The target was the ribonucleotide-diphosphate reductase alpha subunit from Rhodobacterales, possibly a single domain of it, with the sequence: MASFRMDCVLEWDGILSDPMTLTVNVIPDGPDHRGAGSFAMPTRFIGTAMRSEAPLRAIAHDGSGFDLTVHRFDMTTGIAYFRTLGALPVEDRRSA

The starting design was an antibody Fv, numbered sequentially along each of its VH and VL chains: VH: EVQLQESGPSLVKPSQTLSLTCSVTGDSVKDGIFSWIRKFPGNKLEYMGYIDNDGDTVYHPSLKSRISITRDTSKNQYYLQLNSVTTEDTATYYCARQGKHYWGQGTSVTVSS VL: DIVLTQSPATLSVTPGDSVSLSCRASQSISVFLHWYQQKSHESPRLLIKYAKTLQSGIPSRFSGSGSGTDFTLSINSVETEDFGMYFCQQILQEPFTFGGGTKLEIK

Modelled complex:
């Protein structure tokens, strides 16, 4: 299972988190790839991510990124677990 | 389709409180980030602040002592209150959905004796 | 506060000209800059978000570039409907400040 870390910000409804890092696991899905992973939940987004129907967006330094949804948040550790919406743009990560 | 519409007085006297309403349709005020922006004579834009989906607010530091943004989720409205206005608060006031970039038509407010 | 300085303040052109509008930030904002157009008596319209992402419904003659502190909005072959005000906005850090604007007007 390939995994990587991504330096980014999270965005929800036009509000950005402080800089952070995602852990992303690349999951084969037929001819495409999905992502699943984890991040330390920014304080700003704790209530939002658990209540929101809109996805979060991870935005890298170059403006590239992907949408994600949080399916589990561990209140004890502060770790959120996510899946990507749609295909993971793996080649953007490799080309950098 | 999301629509935002500002309403309130067009004329306010100095030292009074400016109160504006934003009525939101096609979206829920409780589910997003909603802001107030104003445009001064001379085409200068100022981001005044926002209210988030939890009802918490962030304000421009220069306005923090006299601004209040509140909401009524049952009416699907949010509000601007600006205390102790002066003629320098004369502007067109816009409400906006932060992340979807929908803006109201704007409402012109003159502060004058 | 992050200050955005737009130049020139006014740009007089003939339809068909290509132009570039500058926005400079007082500190790095990475790619977290939006461009708006505002015509007389209208609300601002989002053209570009995150420095270079063209919004749906915006003509392809508009493009954005830059990162860090220097940003450019380019219009290839200006059309008569393009005249009006252009504002940049940074969205990295509250307050989400705007530039002073560039007026694009007919020569």
């Amino acid at each position: 299972m390939a995994s990587f870390r991504m330096d980014c910000v999270l965005e929800w409804d036009g509000i950005l988190s402080d800089p952070m890092t995602l852990t992303v696991n690349v999951i084969p899905d037929g001819p495409d790839h999905r992502g699943a992973g984890s991040f330390a939940m920014p304080t700003r987004f704790i209530g939002t991510a658990m209540r929101s129907e809109a996805p979060l967006r991870a935005i890298a330094h170059d403006g590239s990124g992907f949408d994600l949804t949080v399916h589990r948040f561990d209140m004890t550790t502060g770790i959120a677990y996510f899946r990507t919406l749609g295909a993971l743009p793996v080649e953007d990560r490799r080309s950098a | 389709e999301v629509q935002l519409q500002e309403s309130g007085p067009s004329l306010v006297k100095p030292s009074q409180t400016l109160s504006l309403t934003c009525s939101v349709t096609g979206d829920s005020v409780k589910d997003g980030i909603f802001s107030w922006i104003r445009k001064f004579p001379g085409n200068k834009l100022e981001y005044m602040g926002y209210i988030d989906n939890d009802g918490d607010t962030v304000y421009h530091p220069s306005l923090k002592s006299r601004i209040s943004i509140t909401r009524d989720t049952s009416k699907n409205q949010y509000y601007l209150q600006l205390n102790s206005v002066t003629t320098e608060d004369t502007a067109t006031y816009y409400c906006a959905r932060q992340g979807k970039h929908y803006w109201g038509q704007g409402t012109s407010v003159t502060v004058s004796s | 506060d992050i200050v955005l300085t737009q130049s020139p303040a006014t740009l007089s052109v003939t339809p068909g000209d290509s132009v570039s509008l500058s926005c400079r930030a007082s500190q790095s904002i990475s790619v977290f800059l939006h461009w708006y157009q505002q015509k007389s008596h209208e609300s601002p319209r989002l053209l570009i978000k995150y420095a270079k992402t063209l919004q749906s419904g915006i003509p392809s003659r508009f493009s954005g570039s830059g990162s860090g502190t220097d940003f450019t909005l380019s219009i290839n072959s200006v059309e008569t409907e393009d005249f009006g005000m252009y504002f940049c906005q940074q969205i990295l850090q509250e307050p989400f400040t705007f530039g002073g604007g560039t007026k694009l007007e007919i020569k």

All structures and outcomes described here were computed from models of the binding interface, and none was measured.

The first variant carried the swap VL K52Y, which left predicted affinity essentially unchanged. VL Lys52, in CDR-L2, only grazed Asp62 in a loop of the target, and the tyrosine did the same. With so little contact, exchanging a positive charge for an aromatic ring apparently mattered little. The starting design remained the running best.

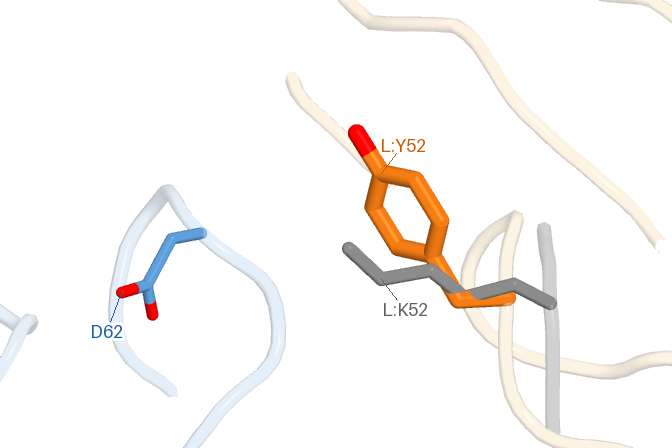
VL K52Y is shown beside the target's Asp62, with the old side chain in gray, the new one in orange and the target in blue. The close-ups each come from a single predicted structure, whose polar contacts are dashed; a bond that most other predictions lack is treated as absent in the text.

The next variant combined VH D54I with VL V31I and gave a predicted gain. In CDR-H2, VH Asp54 had formed a salt bridge with Arg51 on a target helix. The isoleucine gave this up and lay against Gly47, Thr48 and Arg51 of that helix. Its neighbours also engaged the target's Thr48: VH Asp52 and VH Asn53 both rested against it, and the latter hydrogen-bonded to its backbone. In CDR-L1, VL Val31 had contacted the target's Asp62 and Gly63, whereas the longer isoleucine met His61. VH Arg97 lost its packing against the target's Asp13.

An exposed salt bridge competes with water, so covering the helix with a nonpolar side chain may have been the better trade, although neither swap could be credited separately. Both were carried forward in the new running best.

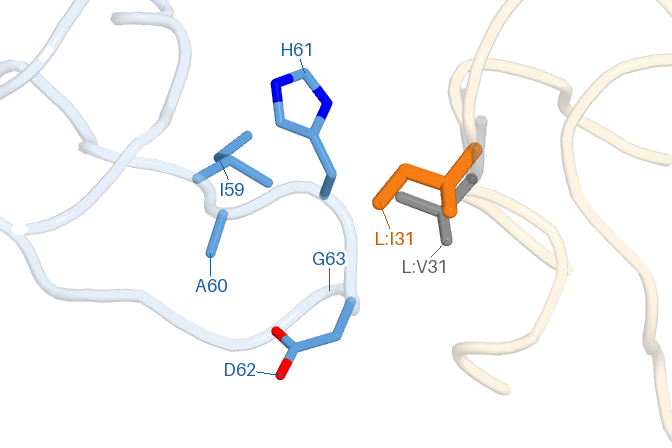
VL V31I is shown with the target's Ile59, Ala60, His61, Asp62 and Gly63.

With VH G32N, predicted affinity was lower. The glycine, in CDR-H1, had lightly touched the target's Trp12 and Asp13, and the asparagine retained only a faint contact with Asp13. This small change did not fully explain the loss. Glycine may have allowed a backbone shape or a close approach that suited the adjacent VH Ile33, which lay against the same target loop. The swap was dropped.

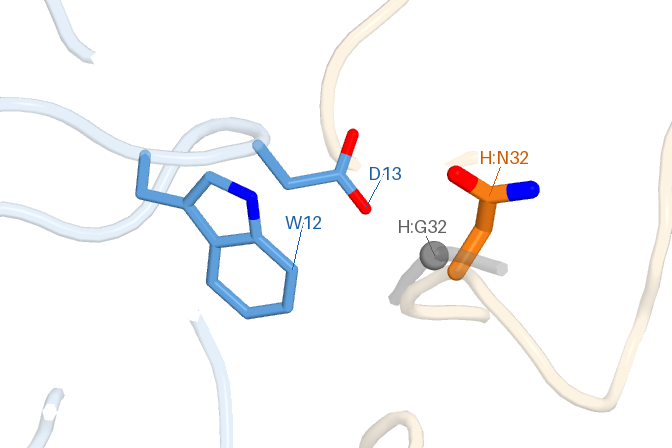
VH G32N is shown near the target's Trp12 and Asp13.

Pairing VL K52H with VL E94V made no appreciable difference to predicted affinity. In the running best, VL Lys52 hydrogen-bonded to the backbone of the target's Asp62, and VL Glu94, in CDR-L3, formed a salt bridge with Arg44 on a target helix. Neither replacement kept a steady contact. Unless the two swaps offset each other, these polar interactions were probably worth little. The running best was unchanged.

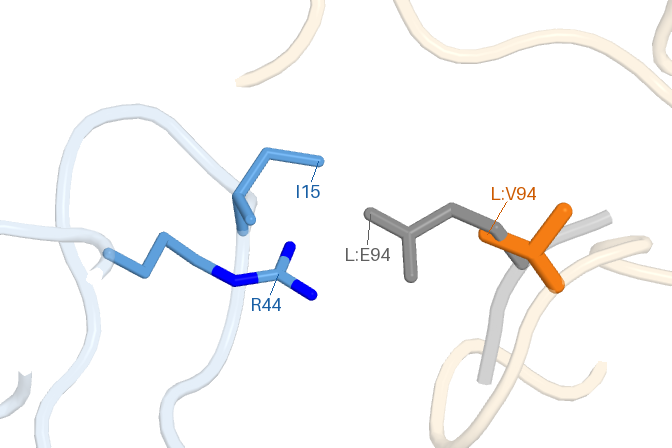
VL E94V is shown with the target's Ile15 and Arg44.

A predicted gain came from VL F96L. The phenylalanine, in CDR-L3, had packed against the target's Ile15, which the leucine only brushed, and VH Ile54 also lost its contact with the target's Thr48. The contacts therefore did not explain the gain. One possibility was that a smaller, more flexible hydrophobic side chain fitted more easily where VL meets VH. This variant became the running best.

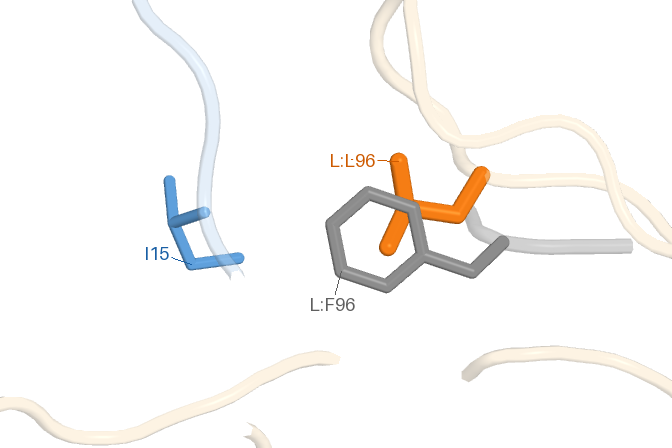
VL F96L is shown next to the target's Ile15.

VH D31G and VH N53Y together produced a predicted loss. In CDR-H1, VH Asp31 had just reached the target's Trp12, and the glycine made no lasting contact. VH Asn53 had lain against the target's Trp12 and Thr48, with a hydrogen bond to the Thr48 backbone. The tyrosine kept these, extended to Arg51 and Ser52, and added hydrogen bonds to the backbone of Gly47 and Ser52. Elsewhere, VL Tyr50 gained a hydrogen bond to the target's Glu11, while VH Ile54 lost its packing on the target's Arg51.

The richer contacts did not account for the result. The ring might have crowded its neighbour off the helix, or the glycine might have loosened CDR-H1. Neither swap was kept.

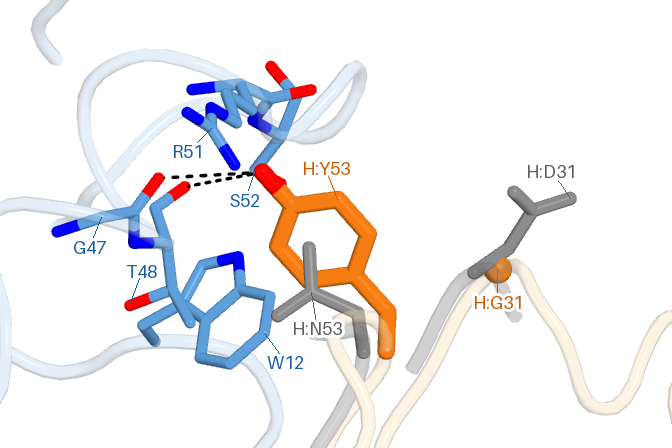
VH N53Y and VH D31G are shown with the target's Trp12, Gly47, Thr48, Arg51 and Ser52.

For the variant carrying VH D31K and VH G99D, predicted affinity was much lower. VH Lys31 grazed the target's Trp12 just as the aspartate had. In CDR-H3, VH Gly99 had shared a backbone-to-backbone hydrogen bond with the target's Asp13. The new aspartate preserved that bond and pressed against Asp13, but placed its negative charge close to both Glu11 and Asp13 of the target. VH Asn53 also lost its hydrogen bond to the target's Thr48 backbone. Repulsion at this acidic patch was the likeliest cause, though the swaps were not separated, and both were discarded.

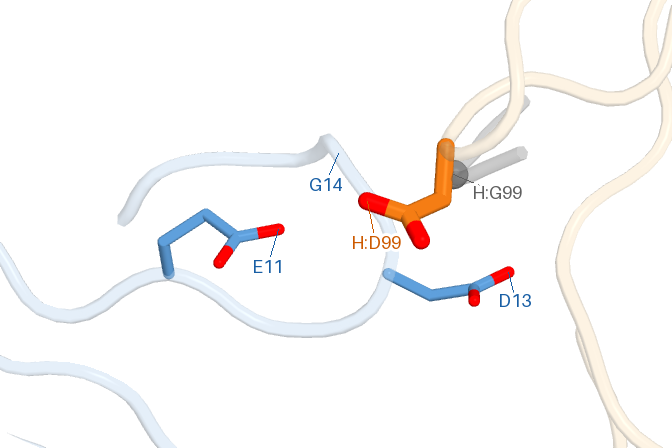
VH G99D is shown with the target's Glu11, Asp13 and Gly14.

Two swaps in CDR-L3, VL I91V and VL E94L, led to higher predicted affinity. VL Ile91 had rested on the target's Leu16, which the shorter valine scarcely reached. VL Leu94 replaced the salt bridge to the target's Arg44 with a slight touch. Both contacts thus became lighter, leaving the gain without a direct explanation. As in the earlier variant containing VL E94V, the salt bridge appeared dispensable, perhaps because the glutamate was costly to strip of water. Which swap helped was unresolved, and both passed into the new running best.

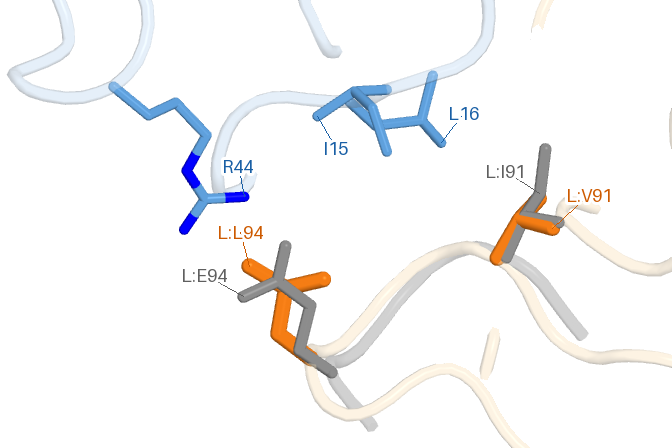
VL E94L and VL I91V are shown with the target's Ile15, Leu16 and Arg44.

VH G99Q resulted in a predicted loss. The glutamine lay against the target's Asp13 and hydrogen-bonded to the backbone of Gly14, but the glycine's backbone bond with Asp13 disappeared. VL Tyr50 gained a hydrogen bond to the target's Glu11 and packing against Leu16, evidently without compensating. Since a neutral side chain was also unfavourable here, charge was probably not the only constraint, and the close approach to the target loop seemed to suit a residue with no side chain. The glycine was retained.

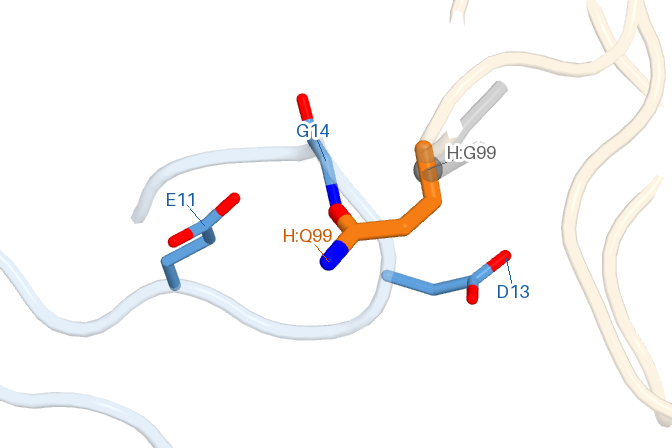
VH G99Q is shown beside the target's Glu11, Asp13 and Gly14.

Combining VH I54V with VL Y50E caused a large predicted loss. VH Ile54 had covered the target's Gly47 and Arg51, whereas the valine only skimmed Gly47. In CDR-L2, VL Tyr50 had packed against Ile59 on a target strand. The glutamate instead formed a salt bridge with the target's Arg57, while sitting near the like charge of Glu11. VL Ser30 and VL Leu92 also lost their packing on the target's His61 and Pro19, respectively. Each swap removed nonpolar contact, so either could have contributed, and neither was carried forward.

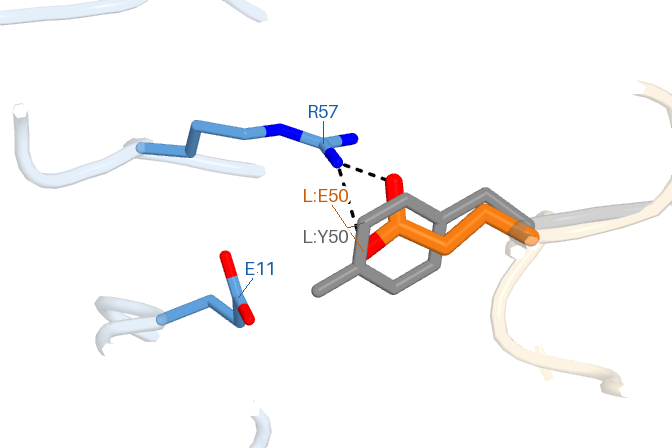
VL Y50E is shown with the target's Glu11 and Arg57, with the old binder laid onto the new pose.

Predicted affinity was lower when VH I54L was paired with VL L96F. VH Leu54 kept the isoleucine's contacts with the target's Gly47 and Arg51 and added Thr48, and the restored VL Phe96 again packed against the target's Ile15. VL Tyr50 gained a hydrogen bond to the target's Glu11, but VL Ser30 and VL Leu92 no longer rested on the target's His61 and Pro19. The result agreed with the earlier preference for leucine at VL 96, so the VH swap was not necessarily at fault. The running best stood.

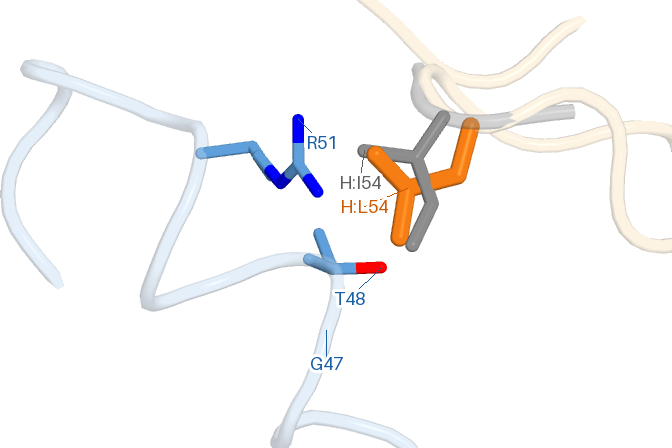
VH I54L is shown against the target's Gly47, Thr48 and Arg51.

The swap VH D31Q was neutral for predicted affinity. Like the aspartate, the glutamine made only glancing contact with the target's Trp12, suggesting that a negative charge was not needed at this edge of the interface. The swap was not adopted.

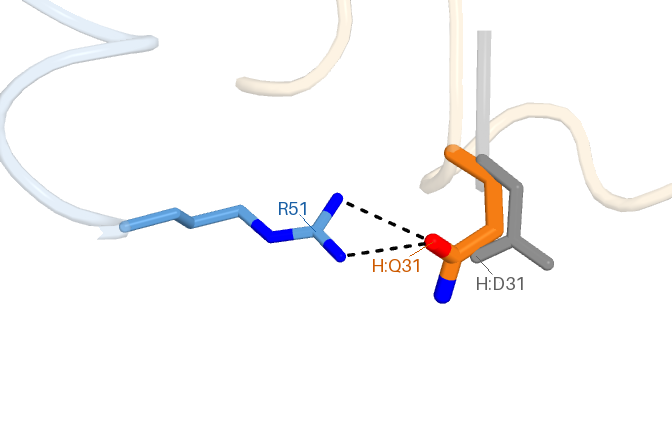
VH D31Q is shown with the target's Arg51.

A variant with VH G99M and VL F32I showed a large predicted loss, although its pose was too uncertain for new contacts to be assigned. The swaps replaced the glycine that bonded to the backbone of the target's Asp13 and the CDR-L1 phenylalanine that lay across the target's Val9, Leu16 and Ile59. Methionine may have crowded the first site, as other side chains there seemed to do, and isoleucine may have been too small to span the hydrophobic patch at the second. The blame could not be divided, and both were dropped.

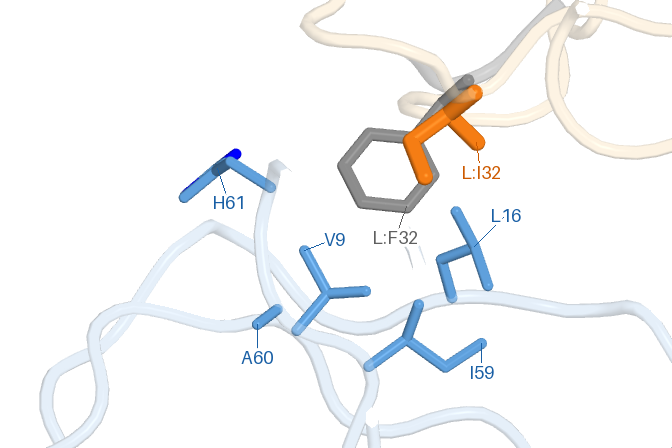
VL F32I is shown with the target's Val9, Leu16, Ile59, Ala60 and His61, with the variant laid onto the earlier design's pose.

With VL Y50E alone, predicted affinity was much lower. The glutamate again exchanged the tyrosine's packing on the target's Ile59 for a salt bridge with Arg57, and the pose shifted. VL Ser30 lost its hydrogen bond to the target's His61, VL Ile31 lost its packing on the same residue, and VL Leu92 came away from the target's Pro19. This swap was therefore sufficient for a large predicted loss without VH I54V. The ring probably helped to seat VL on the target in a way the salt bridge could not, and the tyrosine was kept.

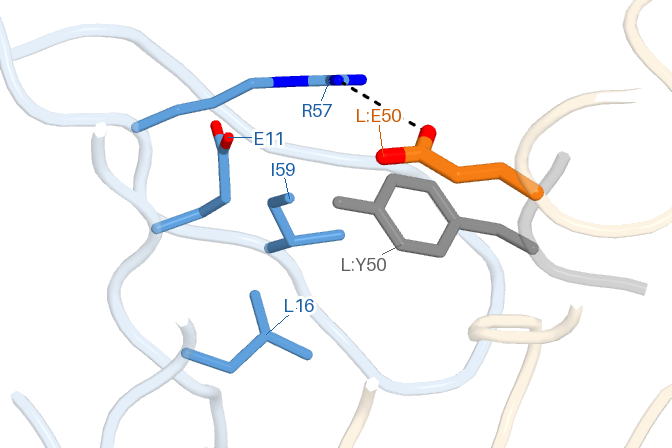
VL Y50E is shown with the target's Glu11, Leu16, Arg57 and Ile59.

VH D31A brought neither a predicted gain nor a loss. The alanine touched the target's Trp12 as lightly as the aspartate had. Together with the glutamine variant, this suggested a tolerant position, and made the lysine a less likely cause of the earlier loss with VH G99D. The running best was unchanged.

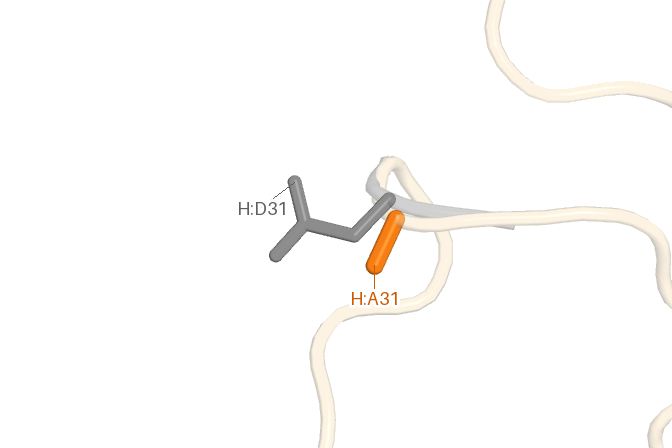
VH D31A is shown, with no target residue close enough to be drawn.

Predicted affinity stayed about level with VH I33V and VH Y50F. Valine reproduced the isoleucine's packing against the target's Trp12, Asp13 and Ile15, along with its backbone hydrogen bond to Asp13. In CDR-H2, phenylalanine lay against the target's Ile15 as the tyrosine had. Neither the extra carbon nor the hydroxyl appeared necessary for these contacts, and the running best was retained.

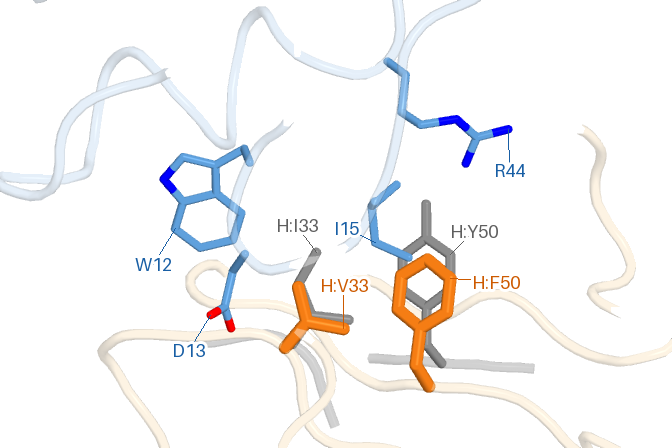
VH I33V and VH Y50F are shown with the target's Trp12, Asp13, Ile15 and Arg44.

The best design overall carried VH D54I together with VL V31I, I91V, E94L and F96L. It had a confidently modelled interface and a large predicted gain over the starting design. Its sequence was: VH: EVQLQESGPSLVKPSQTLSLTCSVTGDSVKDGIFSWIRKFPGNKLEYMGYIDNIGDTVYHPSLKSRISITRDTSKNQYYLQLNSVTTEDTATYYCARQGKHYWGQGTSVTVSS VL: DIVLTQSPATLSVTPGDSVSLSCRASQSISIFLHWYQQKSHESPRLLIKYAKTLQSGIPSRFSGSGSGTDFTLSINSVETEDFGMYFCQQVLQLPLTFGGGTKLEIK

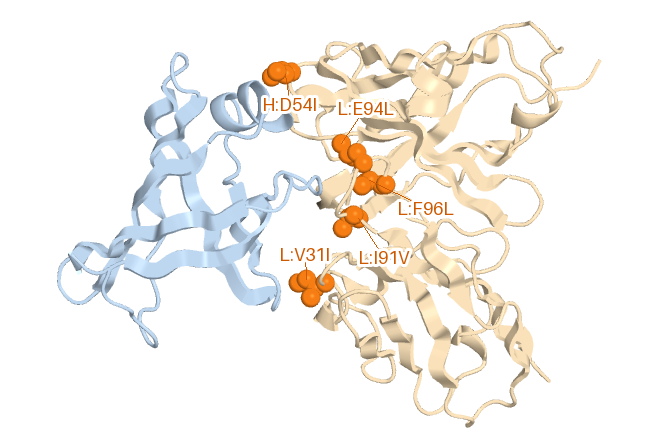
The whole final complex is shown with the target in pale blue, the binder in pale orange and the side chains that differ from the start as orange spheres.

Taken together, the predictions favoured a binder that fitted closely against the target loop from Trp12 to Leu16. VH 33 suited a branched hydrophobic residue and VH 50 an aromatic ring against the target's Ile15. VH Arg97 supplied a salt bridge to the target's Asp13, and VH Gln98 a hydrogen bond to its Gly14 backbone, though neither was varied. Glycine was preferred at VH 99 and VH 32. Along the target helix, the favoured arrangement was isoleucine at VH 54 against Gly47 and Arg51, with VH Asp52 and VH Asn53 hydrogen-bonding to Thr48.

In VL, the predictions favoured keeping Phe32 over the target's Val9, Leu16 and Ile59, and especially Tyr50 against its Ile59. VL Ser30 and VL Ile31 held the target's His61, and VL Leu92 met its Pro19. Modest aliphatic side chains suited VL 91, 94 and 96, while VH 31 and VL 52 appeared tolerant.

The models argued against any of the side chains tried at VH 99, against an aromatic ring at VL 96, and against acidic residues facing the target's Glu11 and Asp13. They also gave no reason to trade nonpolar packing for salt bridges to the target's Arg51 or Arg57, or to preserve the one with Arg44.